Biochemist: A leucine on one of the target's helices sits ringed by hydrophobic side chains from our minibinder. The target is a bacterial polymerase nucleotidyl transferase domain-containing protein.

Target sequence: MEKARIELPKDKIADFCKKWKVQEFALFGSVLRDDFMPESDVDVLVDFEPDARRSLLDIGTMVDDLQKIFGREVDLLTRKAVEQSRNYIRRKEILSSIEVVYVA

Starting binder: MRKEFRAYYDALIKIVDSRGLSKETARIFEKIALYVMRSKAFEDDAELPEDYDPNNIDDVLEIFAVAFSLSPGMDEDDVYYEIKEILGLN

Structure prediction before any mutation:
């Protein structure tokens, strides 16, 4: 909580994670730093339960849900995408600086 | 959006608009297409193969499948065939 530069609606985040079978929900990026601005996106890292199913349209709905929760644009990224990324600088940056908000 | 990919986004939107989807499905699809094409991962990591053509529907769908694989991180092949299914292109 103290790292995030916004108030965290933890109950709404937990409801989101239960709805979409997210086993870990974390923040990364500028929302955890002093350069976070009122118009900045909230960067979200999610790790899904192994048996979670989601379609392309589900992803769109998830982004809608998160934007309602945070009241701003959200950049949604999965742990799988980060770990598979060949952009080692960005991967290291993300994985070295996260704030976990929800664990199932 | 990176300039070289704009034609692919425009091509996808034309395809979506041509398929007779419900208003809500089209809205969600167009929103997520723009979302993935603007993502930081796509901006940083995407490469446009030299021989791809925005008039070739398969090339268009592959660009978006790659975008989804970079952010949020869906399986590229699964996305490709799901896009075709949603758009009725099977």
């Amino acid at each position: 909580m103290e790292k995030a530069r916004i108030e965290l609606p933890k109950d709404k985040i937990a409801d989101f994670c239960k709805k979409w079978k997210v086993q870990e929900f974390a923040l990364f990026g500028s929302v955890l730093r002093d350069d976070f601005m009122p118009e900045s996106d909230v960067d979200v890292l999610v790790d899904f339960e192994p048996d979670a199913r989601r379609s392309l349209l589900d992803i769109g709905t998830m982004v809608d849900d998160l934007q309602k929760i945070f009241g701003r644009e959200v950049d949604l990224l999965t742990r799988k995408a980060v770990e598979q990324s060949r952009n080692y600088i960005r991967r290291k940056e993300i994985l070295s600086s996260i704030e976990v908000v929800y664990v199932a | 959006m990176r300039k070289e990919f704009r034609a692919y986004y425009d091509a996808l939107i034309k395809i979506v608009d041509s398929r007779g989807l419900s208003k809500e499905t089209a809205r969600i699809f167009e929103k997520i297409a723009l979302y993935v094409m603007r993502s930081k991962a796509f901006e940083d990591d995407a490469e446009l193969p030299e021989d791809y053509d925005p008039n070739n529907i398969d090339d268009v769908l592959e660009i978006f499948a790659v975008a989804f694989s970079l952010s949020p991180g869906m399986d590229e092949d699964d996305v490709y065939y799901e896009i075709k299914e949603i758009l009725g292109l099977n």

Structural biologist: That is target Leu56. All the structures here are models, and every effect on binding is predicted from them rather than measured.

Biochemist: Binder Tyr35 lies against target Val63 and Asp75 and hydrogen-bonds to the Leu76 backbone. Does Tyr35→Phe attach better?

Structural biologist: Yes, it is predicted to, and it becomes the parent sequence. The ring keeps its neighbours and packs against Leu76, while binder Lys31 gains a hydrogen bond to target Gln67. Burying the hydroxyl may cost more than its bond repays.

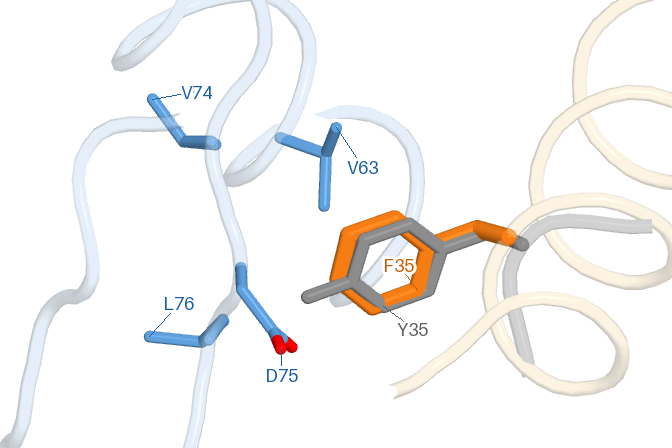
Tyr35→Phe beside Val63, Asp75 and Leu76, with the old side chain gray, the new one orange and target residues blue. In every panel, a dashed line is a polar contact in that particular model; the description keeps to bonds found in a majority of the models.

Biochemist: Ile28 rests on target Leu57 and Gly60. What is the expected effect of Ile28→Leu?

Structural biologist: It should enhance binding, and it is carried forward. Leucine touches the same residues, so contacts don't explain the gain; it may simply suit the binder's helix better.

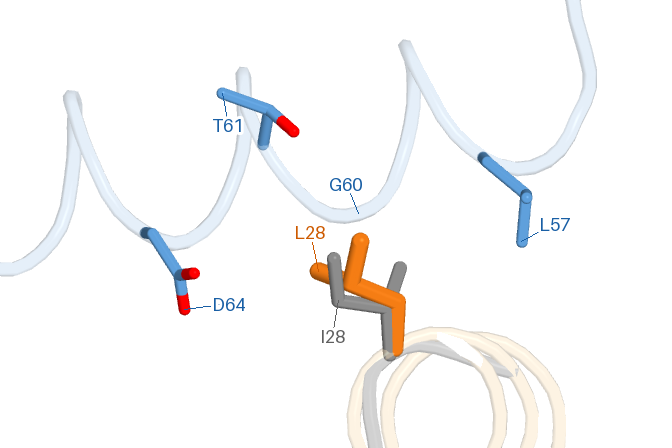
Ile28→Leu near target Leu57 and Gly60.

Biochemist: Lys40 forms a salt bridge with target Asp43, and its backbone bonds to Asp75. True or false: Lys40→Trp costs binding.

Structural biologist: True in the model, so the parent stays. Tryptophan reaches target Phe28, Asp43 and Arg90, but that apparently cannot replace the charge pair and the hold binder Pro72 loses on target Leu76.

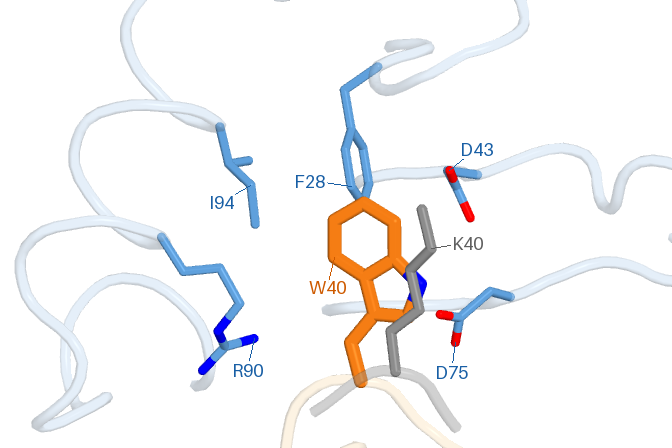
Lys40→Trp among target Phe28, Asp43 and Arg90.

Biochemist: Arg27 pairs with target Asp64, Ser71 bonds to the Leu76 backbone, and Ile86 touches Leu56 and Leu57. Is Arg27→Ala + Ser71→Val + Ile86→Leu a gain or a loss?

Structural biologist: A predicted loss. Alanine makes no lasting contact, valine only grazes the target strand, and leucine keeps just Leu57. Each gives something up, so the blame cannot be assigned.

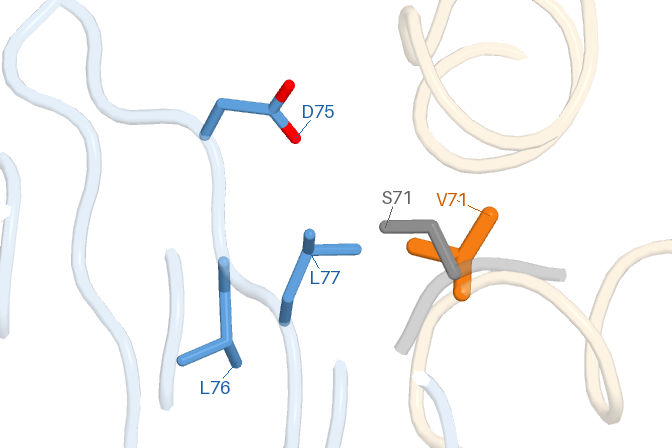
Ser71→Val beside target Asp75, Leu76 and Leu77.

Biochemist: Lys31 touches target Val63, pairs with Asp64 and bonds to Gln67; Phe35 covers Val63, Asp75 and Leu76. Would Lys31→Thr + Phe35→Leu tighten or loosen the grip?

Structural biologist: Loosen it, by prediction. Threonine hardly reaches Asp64, and leucine holds only Val63. The missing salt bridge or the thinner packing could be responsible.

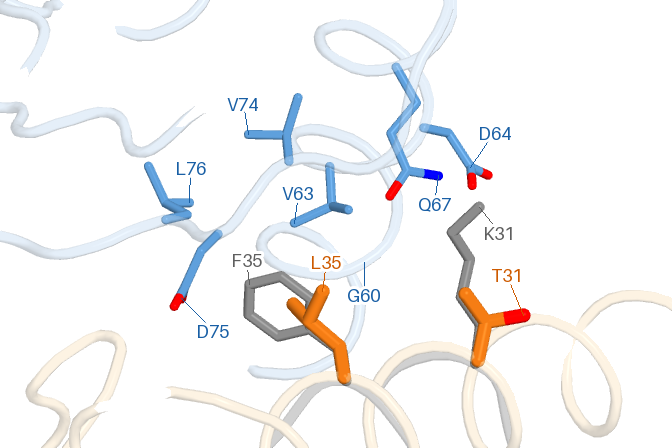
Lys31→Thr + Phe35→Leu facing target Val63, Asp64, Gln67 and Leu76.

Biochemist: Ile32 sits on target Leu56 and Ile59, while Ala41 just brushes Arg90. Does Ile32→Phe + Ala41→Phe attach better?

Structural biologist: No, it is predicted to attach far less well. Phe32 adds target Gly60, and Phe41 spreads over Leu77, Ala81, Val82, Ser85 and Arg90. Yet binder Lys31 loses Val63 and Gln67, suggesting that the added bulk disturbs the fit.

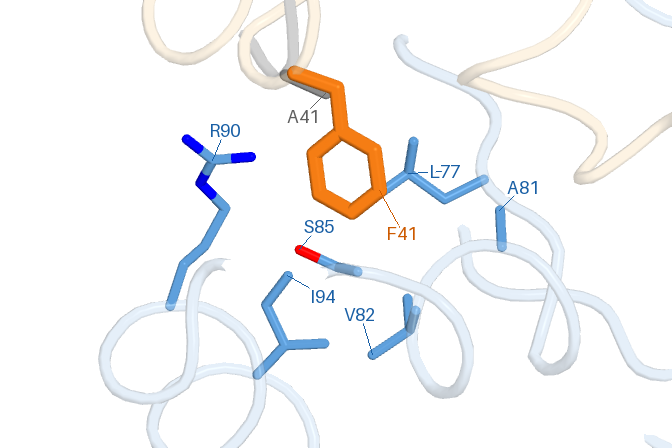
Ala41→Phe among target Leu77, Ala81, Val82, Ser85 and Arg90.

Biochemist: With Lys31 again on target Val63, Asp64 and Gln67, and Ala41 near Arg90, what should Lys31→Met + Ala41→Glu do?

Structural biologist: It is expected to diminish binding sharply. Glutamate pairs with target Arg90, but methionine touches only Gly60, and binder Lys40 loses Asp43. The new salt bridge seems poor compensation for those lost.

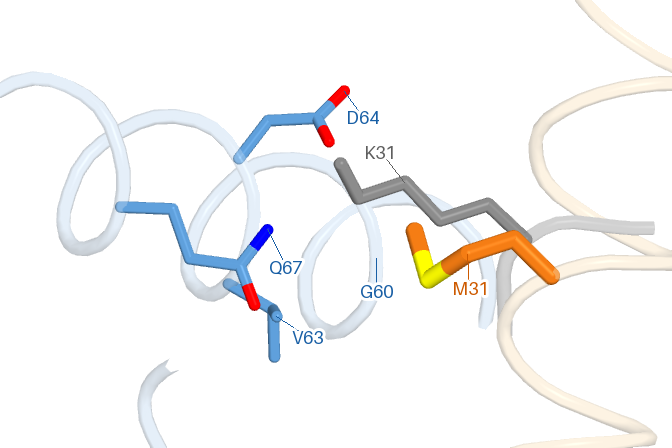
Lys31→Met near target Gly60, Val63, Asp64 and Gln67.

Biochemist: Arg27 bridges to target Asp64, and Ile32 contacts Leu56 and Ile59. True or false: Arg27→Ile + Ile32→Val costs binding.

Structural biologist: False; predicted binding is about the same, and the parent stays. Ile27 finds no stable partner, while Val32 settles on target Ile59 and Gly60. Either the arginine is dispensable or the substitutions offset each other.

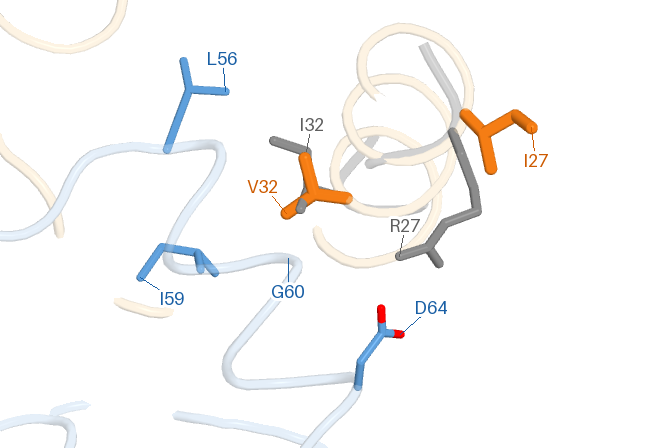
Arg27→Ile + Ile32→Val opposite target Leu56, Ile59, Gly60 and Asp64.

Biochemist: Glu82 lies against target Ser55 and Leu56, bonding to the latter's backbone, and Lys31 holds Asp64 and Gln67. Is Lys31→Gln + Glu82→Ser a gain or a loss?

Structural biologist: A large predicted loss. Glutamine offers Asp64 an uncharged hydrogen bond, and serine scarcely reaches Leu56. Every variant replacing Lys31 fares worse, which suggests its charge matters, though it never changes alone.

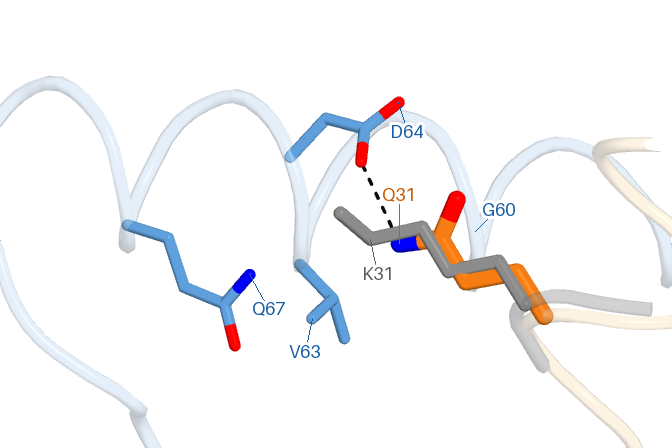
Lys31→Gln beside target Val63, Asp64 and Gln67.

Biochemist: Ile32 touches target Leu56 and Ile59, and Asp44 pairs with Arg90. Pro72 rests on Ile59 and Leu76, with backbone bonds to Thr78. Would Ile32→Val + Asp44→Glu + Pro72→Leu tighten or loosen the grip?

Structural biologist: Tighten it greatly, the model says, and this is the new parent. Valine meets target Ile59 and Gly60, glutamate keeps the salt bridge while lying along Arg90, and leucine extends the packing to Thr78. Longer side chains at 44 and 72 plausibly fill the interface better, but neither is isolated.

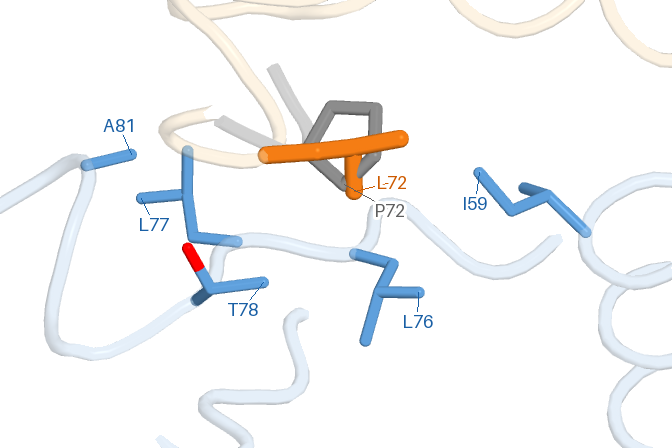
Pro72→Leu against target Ile59, Leu76 and Thr78.

Biochemist: Phe35 covers target Val63, Asp75 and Leu76, and Met74, in a binder loop, touches Leu56 and Ile59. Does Phe35→Leu + Met74→Asp attach better?

Structural biologist: Yes, by prediction, and both are kept. Leucine preserves the ring's contacts this time, and aspartate trades hydrophobic packing for a salt bridge with target Arg54, which may help. Leu35's earlier poor showing may reflect its partner, Thr31, or the different parent.

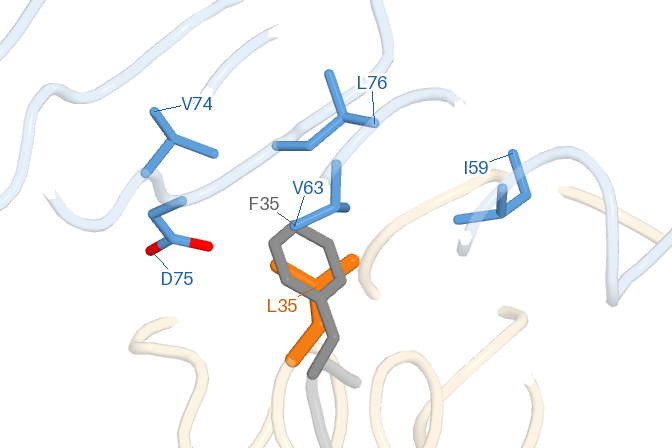
Phe35→Leu beside target Val63, Asp75 and Leu76.

Biochemist: Phe29 now leans on target Leu56 and Leu57. What is expected from Phe29→Leu?

Structural biologist: Essentially no effect on predicted binding, so Phe29 stays. Leucine keeps only Leu57, while binder Arg38 picks up target Asp41 and Glu73, perhaps balancing the change.

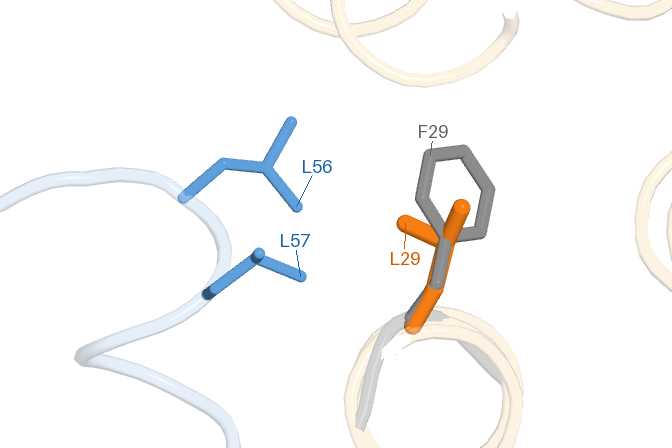
Phe29→Leu next to target Leu56 and Leu57.

Biochemist: Val79 only skims target Leu56. True or false: Val79→Met costs binding.

Structural biologist: True, as modelled. Methionine does reach Leu56, but binder Phe29 loses both target leucines. The longer side chain probably crowds a patch that is already filled.

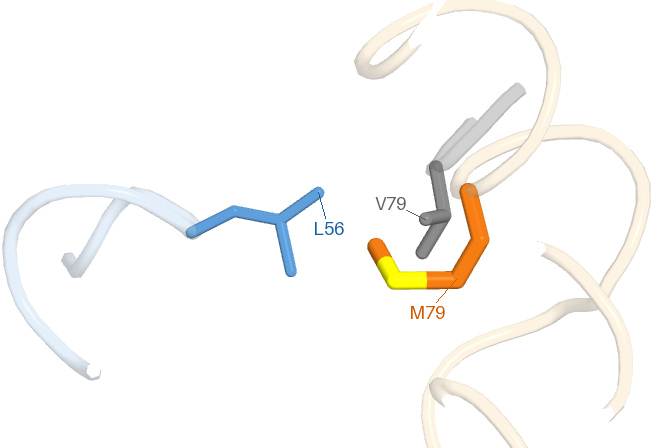
Val79→Met beside target Leu56.

Biochemist: Phe68 presses against target Leu56 and Ile59. Is Phe68→Asn a gain or a loss?

Structural biologist: A computed loss. Asparagine is barely in touch with Leu56; being small and polar, it likely leaves this hydrophobic surface poorly covered.

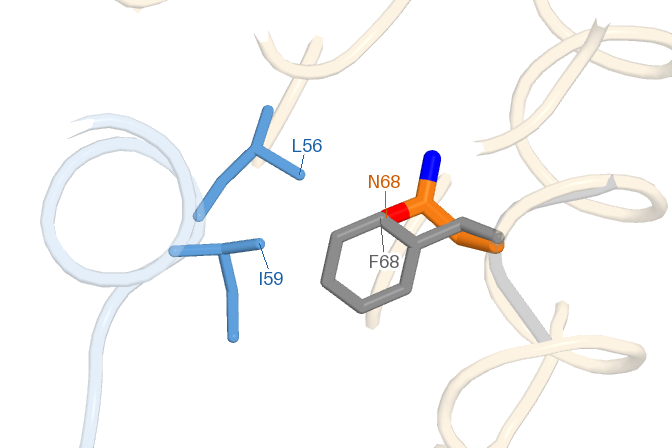
Phe68→Asn facing target Leu56 and Ile59.

Biochemist: Leu28 sits over target Gly60, and Val32 on Leu56 and Ile59. Would Leu28→Phe + Val32→Ile tighten or loosen the grip?

Structural biologist: Loosen it, according to the prediction. The ring adds target Thr61 and isoleucine adds Leu57 and Gly60, but binder Leu35 slips off Val63. Glycine lets helices approach closely, and the extra bulk may hinder that.

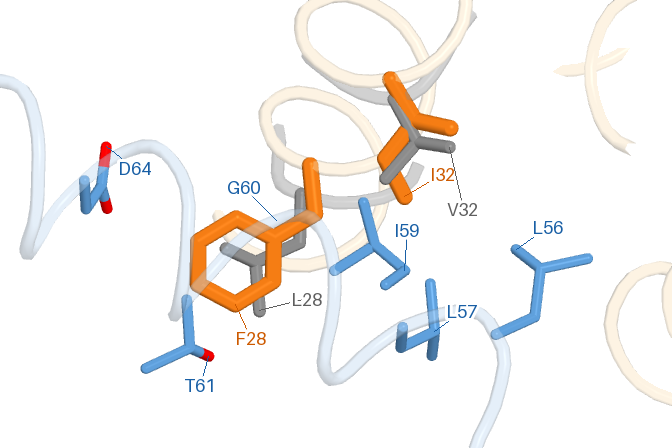
Leu28→Phe + Val32→Ile along target Leu56, Ile59, Gly60 and Thr61.

Biochemist: Arg27 pairs with target Asp64, and Asp45 hydrogen-bonds to Asn87. Does Arg27→Ala + Asp45→Pro attach better?

Structural biologist: No, it is predicted to attach less well. Alanine has no steady partner and proline only grazes Asn87. The lost polar contacts could explain it, as could proline straining the binder's helix.

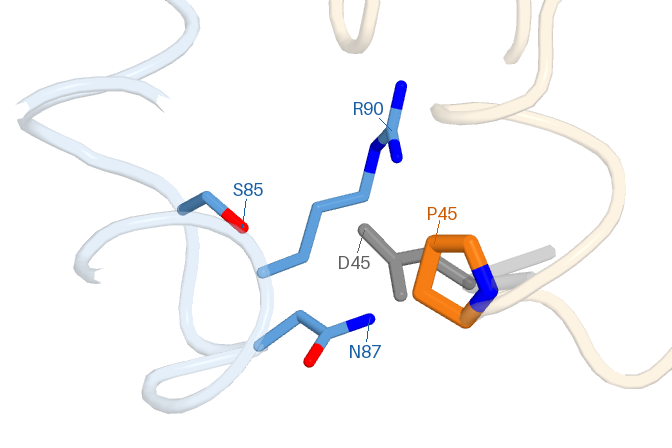
Asp45→Pro near target Ser85, Asn87 and Arg90.

Biochemist: Leu35 contacts target Val63, Asp75 and Leu76, Asp74 pairs with Arg54, and Ile83 hardly meets Leu56. What is the expected effect of Leu35→Tyr + Asp74→Met + Ile83→Met?

Structural biologist: Much weaker predicted binding. Tyrosine bonds to the backbone of target Val74 and Leu76, and both methionines reach Leu56. But the Arg54 bridge disappears and binder Phe29 loses Leu56, so lost charge pairing and crowding may both contribute.

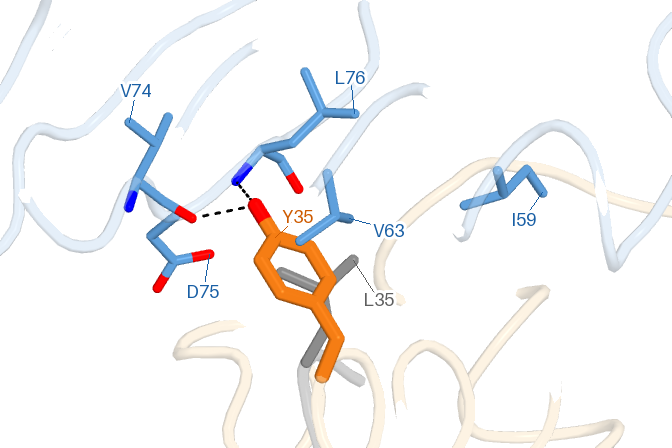
Leu35→Tyr beside target Val63, Val74 and Leu76.

Biochemist: Which design is best overall?

Structural biologist: The one carrying Ile28→Leu + Ile32→Val + Tyr35→Leu + Asp44→Glu + Pro72→Leu + Met74→Asp. It is predicted to bind far better than the start, with a confidently modelled interface.

Final binder: MRKEFRAYYDALIKIVDSRGLSKETARLFEKVALLVMRSKAFEEDAELPEDYDPNNIDDVLEIFAVAFSLSLGDDEDDVYYEIKEILGLN

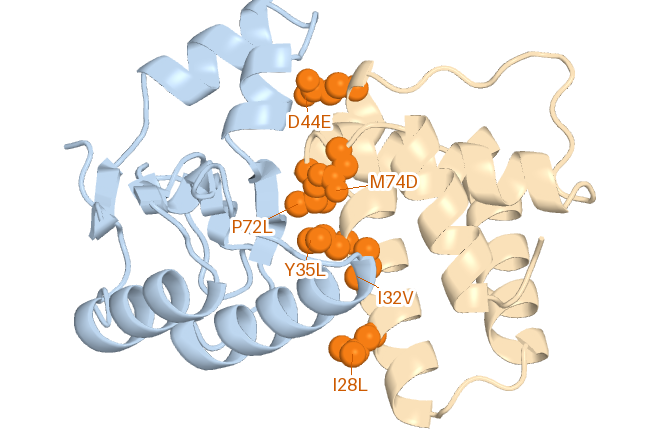
The final complex, with the target pale blue, the binder pale orange and side chains that differ from the start as orange spheres.

Biochemist: So what does this target want from a binder?

Structural biologist: The predictions favor a snug hydrophobic centre. Binder Phe29, Val32, Phe68, Leu72 and Ile86 cover target Leu56, Leu57 and Ile59, with leucine tolerated at 29. Leu28 suits target Gly60, and a nonpolar residue at 35 suits Val63 and Leu76.

Around that centre they favor complementary charges: binder Lys31 for target Asp64, Lys40 for Asp43, Glu44 for Arg90 and Asp74 for Arg54. Binder Asp45 bonds to target Asn87, and Glu82 to the Leu56 backbone. Much of this rests on combined substitutions, so individual shares are uncertain.

They disfavor removing either lysine, putting a small polar residue at 68, and adding bulk around target Leu56 and Gly60, where new contacts tend to come at the expense of existing ones.